# Mutating a nanobody against a hemerythrin family protein

The target is a hemerythrin family protein.

Target sequence: MAILWNKSLEIGNTLIDEQHKKLFEKADQLFEAGKQGKSKEYIIQLFDFMDDYAKTHFRDEEKYMLSINYPEYNQQKQMHESFIQKLSDLRQEYEKAGANITVIIGANQFILDWLINHISNADRKIGEYARKIKD

Starting nanobody, numbered sequentially along the chain: EVQLQESGGGLVQAGGSLRLSCAASGSIANYNLLGWYRQAPGKQREVVAVILIFDYLAYVDSVKGRFTISRDNAKNTVYLQMNSLKPEDTAVYYCNVRPLYRGGRDEWGKGTLVTVSS

Here is the predicted structure of the unmutated complex.
């Protein structure tokens, strides 16, 4: 396992923290599909996983941000919209070129940008704000 | 920063096999990409095989079924098993590591020459 969930990633909302943890667990499940070495299956499972994640997680996270009057709600919502657009762009590249190595590397970078840049940085700031308003 | 040292290149006849090794000076457990690239004379460097997140393996079409990328985390080593070699596989082969966390840059080895005679 290359990417590990840990408590320092928690934002203090039980529902959202469980969804982030499940994201990391789902990432580990993609590990088994990747071990079979079938690029098409990896890409399809990635798209299905991220599409399902976006439908559920973004809705719940945006609702949470509104419930605490998070001042950068619009910026976070823009990040969620950009994620959906980038996923759509990857699907188009896959449909044009198939599951070639360049498309696979692009998909790999998309997952890492999401896990590292969004959850570890942008979502952590939501938790920092929530802790501040409790004081 | 990880330093990379390739070995295992050489001259081989078409249809033969070679095993390339890339020893890393540090841990390769936390990676975005572990890979082999190659550069033939007068051409741009191209990707050959990669290990991606979740240990997903991907290959350029021209080597599928002939080349196998693998790793040994305990030895901090990445391998490329090359079977059924063709003259068009002749190139300098480079090991590449892209760190998982931001702030890191790709690290490259100095390359090992593979020559496949017809």
């Amino acid at each position: 396992m290359a990417i590990l969930w840990n408590k320092s990633l928690e934002i203090g909302n039980t529902l959202i923290d469980e969804q982030h943890k499940k994201l990391f667990e789902k990432a580990d499940q993609l590990f088994e599909a990747g071990k079979q070495g079938k690029s098409k299956e990896y890409i399809i499972q990635l798209f299905d996983f991220m599409d399902d994640y976006a439908k559920t997680h973004f809705r719940d996270e945006e609702k949470y941000m509104l419930s605490i009057n998070y001042p950068e709600y619009n910026q976070q919502k823009q990040m969620h919209e950009s994620f959906i657009q980038k996923l759509s762009d990857l699907r188009q590249e896959y449909e044009k070129a198939g599951a070639n190595i360049t498309v696979i590397i692009g998909a790999n970078q998309f997952i890492l940008d999401w896990l590292i840049n969004h959850i570890s940085n942008a979502d952590r700031k939501i938790g920092e704000y929530a802790r501040k308003i409790k004081d | 920063e990880v330093q990379l040292q390739e070995s295992g290149g050489g001259l081989v006849q078409a249809g033969g096999s070679l095993r390339l090794s890339c020893a890393a000076s540090g841990s390769i457990a936390n990676y975005n990409l572990l890979g082999w690239y190659r550069q033939a004379p007068g051409k741009q460097r191209e990707v050959v095989a990669v290990i991606l997140i979740f240990d997903y393996l991907a290959y350029v079409d021209s080597v599928k079924g002939r080349f196998t990328i693998s790793r040994d985390n305990a030895k901090n080593t990445v391998y490329l098993q090359m079977n059924s070699l063709k003259p068009e596989d002749t190139a300098v082969y480079y090991c590449n590591v892209r760190p998982l966390y931001r702030g890191g840059r790709d690290e490259w080895g100095k390359g090992t020459l593979v020559t496949v005679s017809s």

All structures here are computer models, and all effects on binding are predicted from them, not measured.

## CDR1 and CDR2

The first mutant is N32D/L33F. The nanobody's N32 hydrogen-bonds to target N108 and Q109 and touches L112, while its L33 rests on target I105. Predicted binding is reduced, and the starting sequence remains the working design. The model cannot place this mutant reliably, so whether the new charge or the larger ring is responsible stays open.

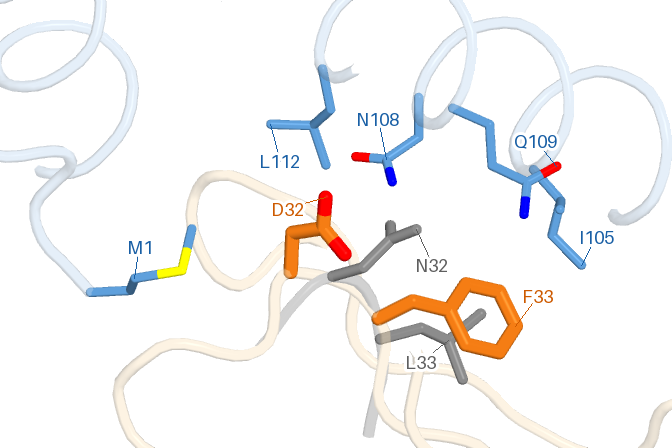
N32D/L33F near target I105, N108, Q109 and L112, with old side chains gray, new ones orange and target residues blue. Each close-up shows one of several predicted models, with close polar atoms joined by dashes; the text goes by what most predictions agree on, which may be fewer bonds.

Y56F removes the hydroxyl from a tyrosine that lies against target G34, S39, Y42 and I104 and hydrogen-bonds to the side chain and backbone of S39. Computed binding goes down, and the mutation is dropped. No dependable pose emerges, but in this background the bonds to target S39 may help seat the ring.

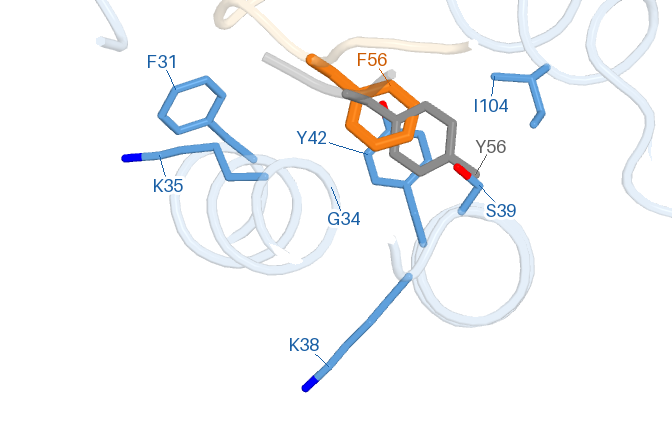
Y56F beside target G34, S39, Y42 and I104.

In L52S/Y59V/R102N, the replaced leucine contacts target I104, I105 and N108, whereas the tyrosine and arginine only graze target I101 and N117, respectively. By the model, this mutant is far less likely to bind, and it is discarded. Its placement is uncertain. Losing leucine's hydrophobic contact is a plausible cause, though the mutations are not separated.

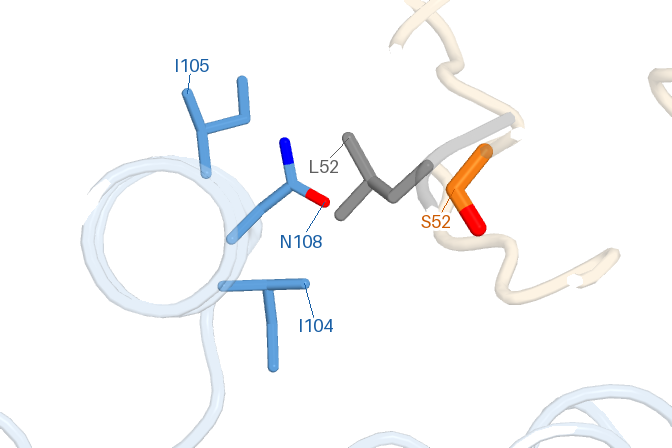
L52S, laid onto the earlier design's pose, near target I104, I105 and N108.

N32H/Y56Q changes both the asparagine bonded to target N108 and Q109 and the tyrosine bonded to target S39. Predicted binding is improved, making this the working design. H32 still hydrogen-bonds to both partners and touches target L112, while Q56 retains only target G34. Nanobody V60 and R102 gain contact with target I101 and I116's neighbour N117, respectively, but backbone bonds from nanobody positions 32 and 53 to target N108 disappear. The interface may settle differently, and neither mutation can take sole credit.

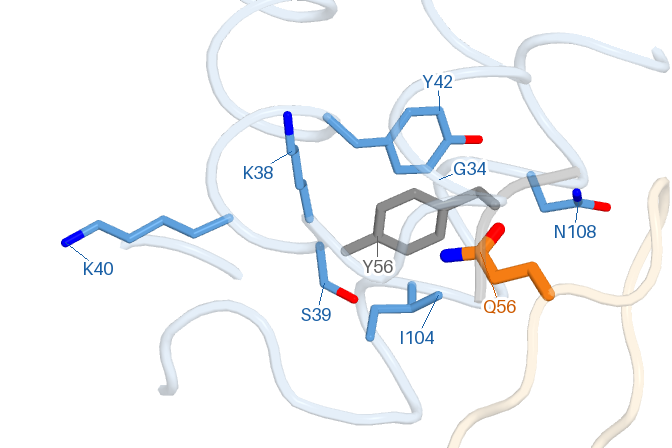
Y56Q near target G34, S39, Y42 and I104.

## CDR2 and the flanking loops

Next comes F54R/Q56F/R102Y. Beforehand, F54 touches target M1, A2 and F31, and Q56 touches target G34. R102 forms a salt bridge with target D113 and contacts N117, but lies near the target's similarly charged K86. Computed binding goes up, and all three mutations are carried forward.

R54 keeps contact with target F31 and adds salt bridges to D28 and E32. F56 spreads over target G34, K35, Y42 and I104, and Y102 rests on target N117. Arginine plausibly suits position 54 because its hydrocarbon stem can lie against a ring while its charged tip reaches the acids, although its contribution is not isolated.

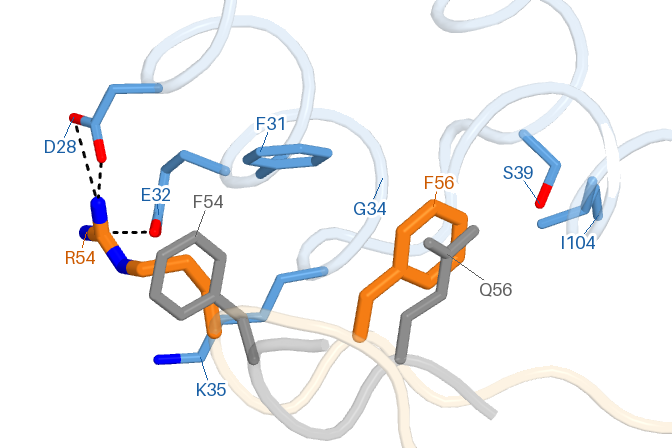
Q56F and F54R with target D28, F31, E32, G34, K35 and I104.

L33Y puts an aromatic ring where leucine meets target I105. Predicted binding is essentially unchanged, so leucine stays. Tyrosine contacts the same isoleucine, suggesting that there is room for the ring but little more for it to reach.

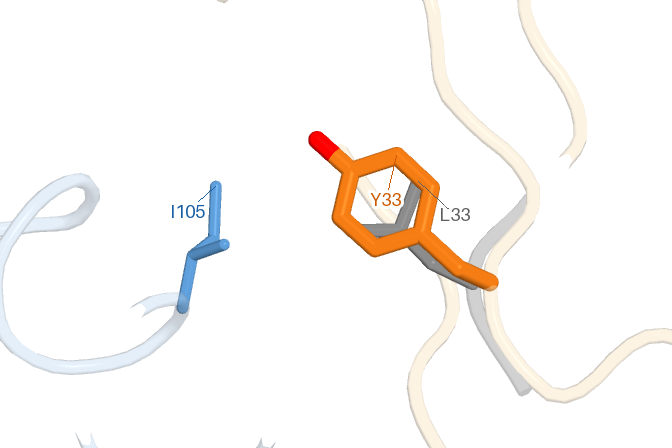
L33Y beside target I105.

I53T/Y59V/Y102S replaces an isoleucine lying against target F31 and L112, a tyrosine that skims target I101, and another resting on target N117. The result is a poorer predicted binder and is not kept. T53 retains target F31 and hydrogen-bonds to N108 but loses L112, while V59 and S102 scarcely reach the target. Nanobody L52 gains target I104 and I105 as A58 loses target I104. The new contacts may not repay the packing lost with smaller side chains.

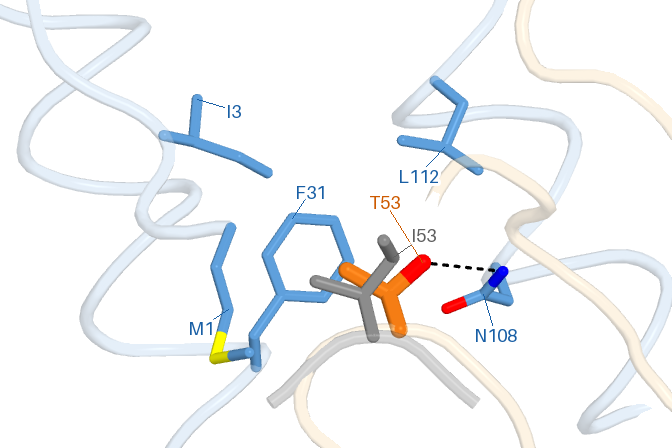
I53T among target F31, N108 and L112.

L52V/D55S shortens the leucine that now contacts target N108 and removes an aspartate that brushes target K35. Computed binding falls sharply, and the working design stands. There is no trustworthy pose to inspect. Both mutants that shrink L52 fare badly, which suggests that its reach matters, though each carries other mutations.

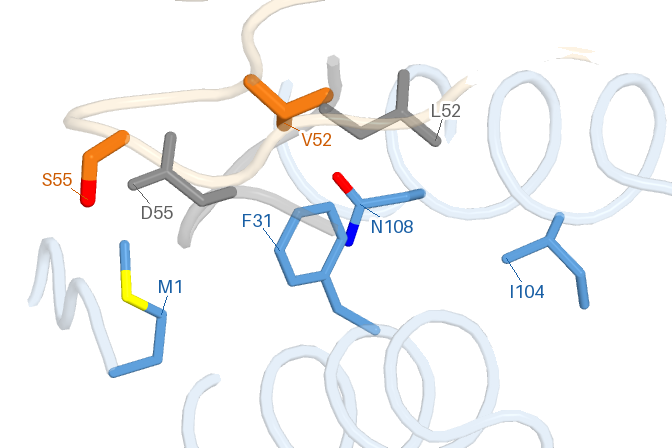
L52V/D55S near target F31, I104 and N108.

## CDR3 and the central contacts

Y102H exchanges the ring resting on target N117 for a smaller one. Predicted binding holds about level, and tyrosine is retained. Histidine keeps the contact and adds a hydrogen bond to the same residue. Such a bond may bring little because both partners must give up bonds to water.

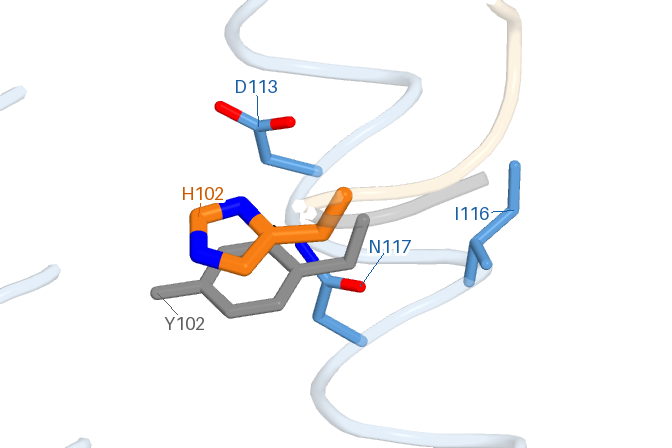
Y102H with target D113, I116 and N117.

L33Y/V50L/Y59W enlarges three neighbours of one hydrophobic patch: L33 touches target I105, V50 touches target I101 and I105, and Y59 just reaches target I101. This mutant is expected to be a much weaker binder and is set aside. The model finds no convincing arrangement for it. Since L33Y alone is tolerated, crowding from V50L, Y59W or the combination is a reasonable inference.

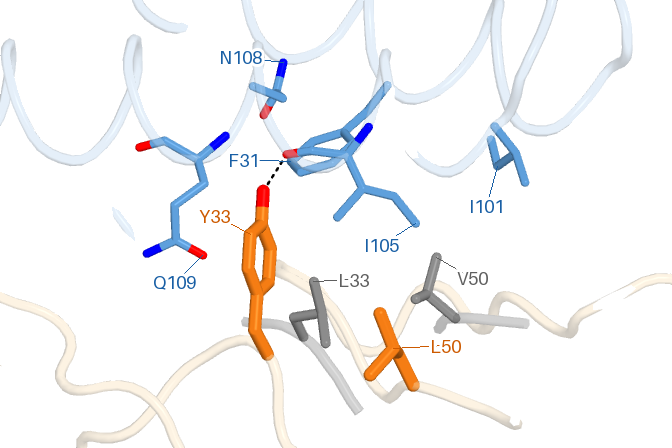
L33Y and V50L near target I101 and I105.

R98A/L100I alters an arginine hydrogen-bonded to target Q109 and a leucine contacting target A2, L112 and I116. Computed binding hardly moves, and neither mutation is adopted. A98 has no lasting target contact, and I100 shifts to target M1 and I3. Either the old contacts contribute little or the new ones compensate.

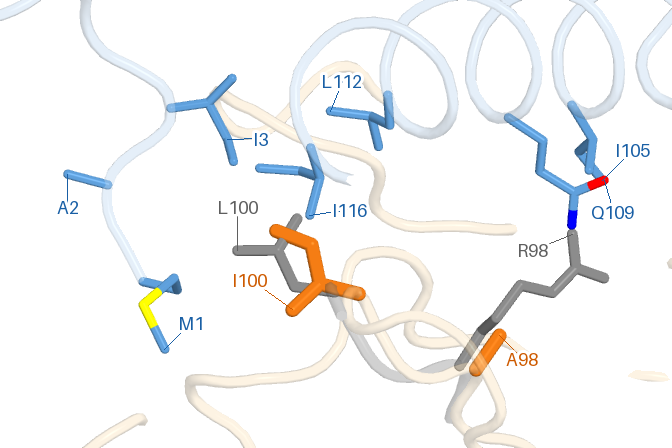
R98A/L100I with target M1, I3, Q109, L112 and I116.

F56S removes the ring that covers target G34, K35, Y42 and I104. By the model, the mutant is about as likely to bind, and F56 stays. Serine touches target G34 and hydrogen-bonds to its backbone, while nanobody I53 loses target L112. The polar bond may offset lost packing, and the ring appears dispensable in this background.

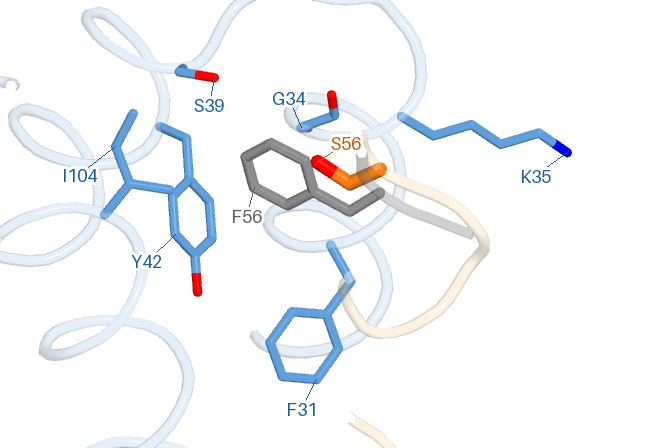
F56S beside target G34, K35, Y42 and I104.

P99Q replaces a CDR3 proline that makes no persistent contact with the target. The mutant is a better predicted binder and becomes the working design. Glutamine makes no steady contact either, but its neighbours shift. L100 trades target I116 for Q109, and Y101 gains target D113. Farther away, R54 adds packing against target E32, while H32 and R98 lose their hydrogen bonds to target Q109. Proline restricts the backbone, so removing it may let the loop settle more favorably.

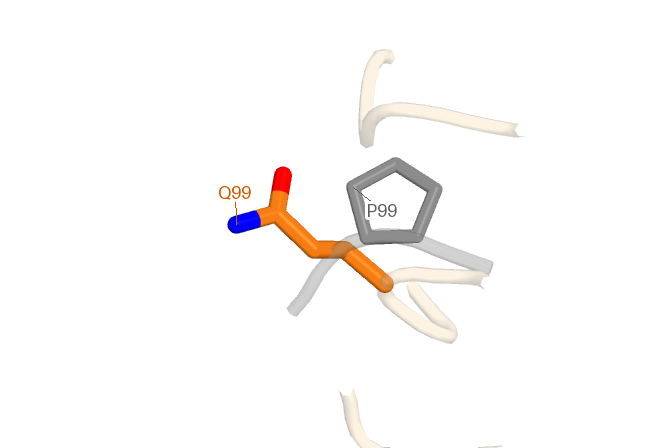
P99Q, with no target residue close enough to draw.

## Around the target's F31 and N-terminus

In N30D/I53M/Y102V, the original N30 grazes target M1, I53 lies against target F31 and L112, and Y102 now makes backbone hydrogen bonds to target D113 and N117. Predicted binding is greatly reduced, so the mutant is rejected. Without a reliable pose, contacts cannot explain the loss. Positions 53 and 102 have again changed together, and the shape of either side chain may matter, as may the added charge.

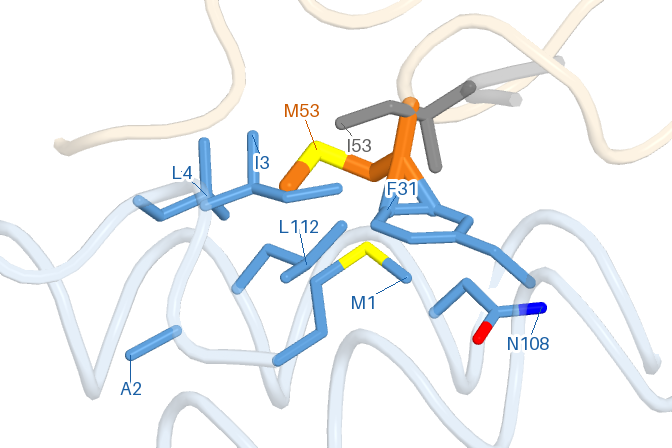
I53M near target M1, F31, N108 and L112.

F56Y/R98Y restores the hydroxyl to the ring beside target G34, K35, Y42 and I104, and replaces an arginine that now only skims target I105. Computed binding drops steeply, and both mutations are left behind. The bound arrangement is unresolved. Tyrosine may fit poorly at position 98, or the hydroxyl favored at position 56 in the starting design may no longer suit its surroundings.

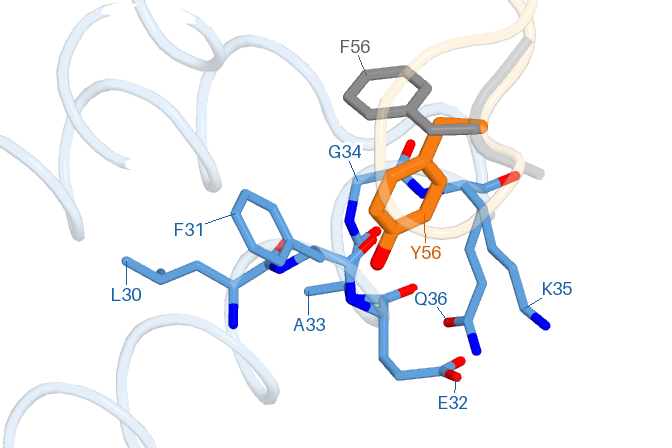
F56Y, laid onto the earlier design's pose, near target F31, G34 and K35.

L33I/R54K makes conservative exchanges at the leucine on target I105 and the arginine paired with target D28 and E32. A weaker binder is expected, and the working design is kept. K54 preserves the salt bridges and packing, whereas I33 hardly reaches target I105. Nanobody Y101 and Y102 lose interactions with target D113, although H32, R98 and L100 gain others. Looser packing or the shift in CDR3 could be responsible, and a cost from lysine cannot be excluded.

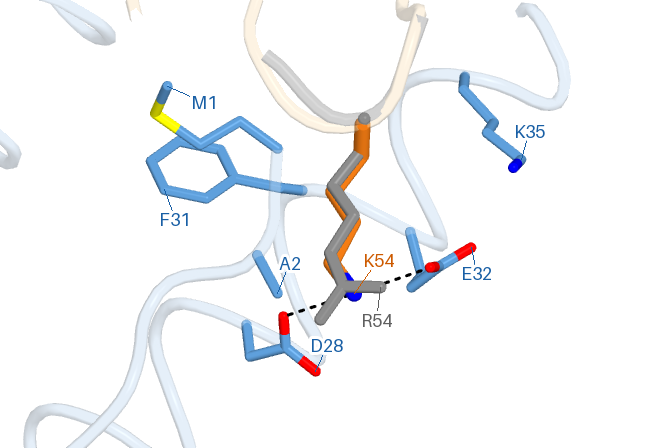
R54K with target D28, F31 and E32.

Y31L changes a CDR1 tyrosine with no stable target contact. Predicted binding stays about the same, and the mutation is not taken up. Leucine also fails to engage the target, which probably explains the indifference.

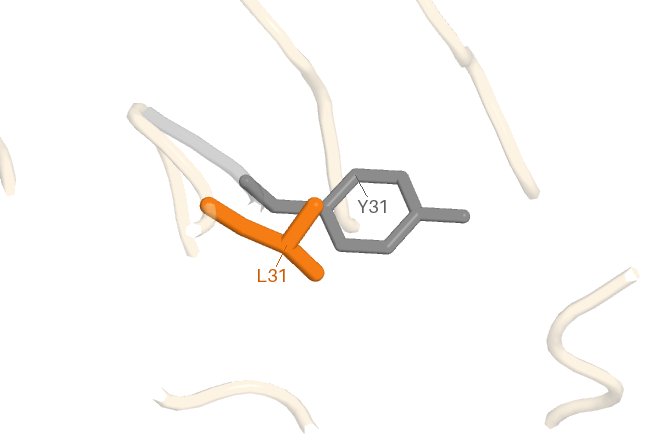
Y31L, with no target residue near enough to show.

## The whole interface

The best design carries N32H/F54R/Y56F/P99Q/R102Y and is a far better predicted binder than the start, with a confidently modelled interface.

Final sequence: EVQLQESGGGLVQAGGSLRLSCAASGSIANYHLLGWYRQAPGKQREVVAVILIRDFLAYVDSVKGRFTISRDNAKNTVYLQMNSLKPEDTAVYYCNVRQLYYGGRDEWGKGTLVTVSS

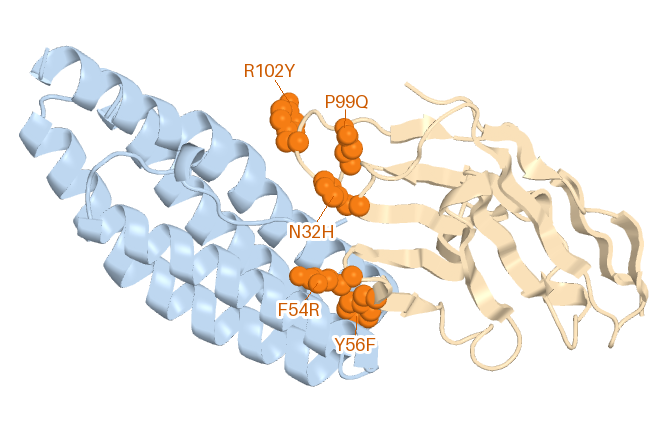
The final complex, with the target pale blue, the nanobody pale orange and side chains that differ from the start as orange spheres.

The predictions favor a hydrophobic center, with nanobody L33, V47, V50 and A58 covering target I101 and I105. Beside it, they favor leucine at 52 against target N108, isoleucine at 53 against target F31 and L112, and histidine at 32 against target M1 and L112. A long, positive side chain at 54, arginine in the best design, complements target D28 and E32. These preferences rest largely on modelled contacts and combined mutations.

In CDR3, the model prefers glutamine to proline at 99, with nanobody residues 100 to 102 lying along target Q109, L112, D113, I116 and N117. In the backgrounds tested, it tolerates leucine at 31, tyrosine at 33, serine at 56 and histidine at 102. The combinations to avoid include those that shrink L52, replace I53 and Y102 together, enlarge V50 and Y59 together, or put tyrosine at both 56 and 98. Position 56 shows why each mutation must be judged in context: phenylalanine reduces predicted binding in the starting nanobody, yet is part of the best design.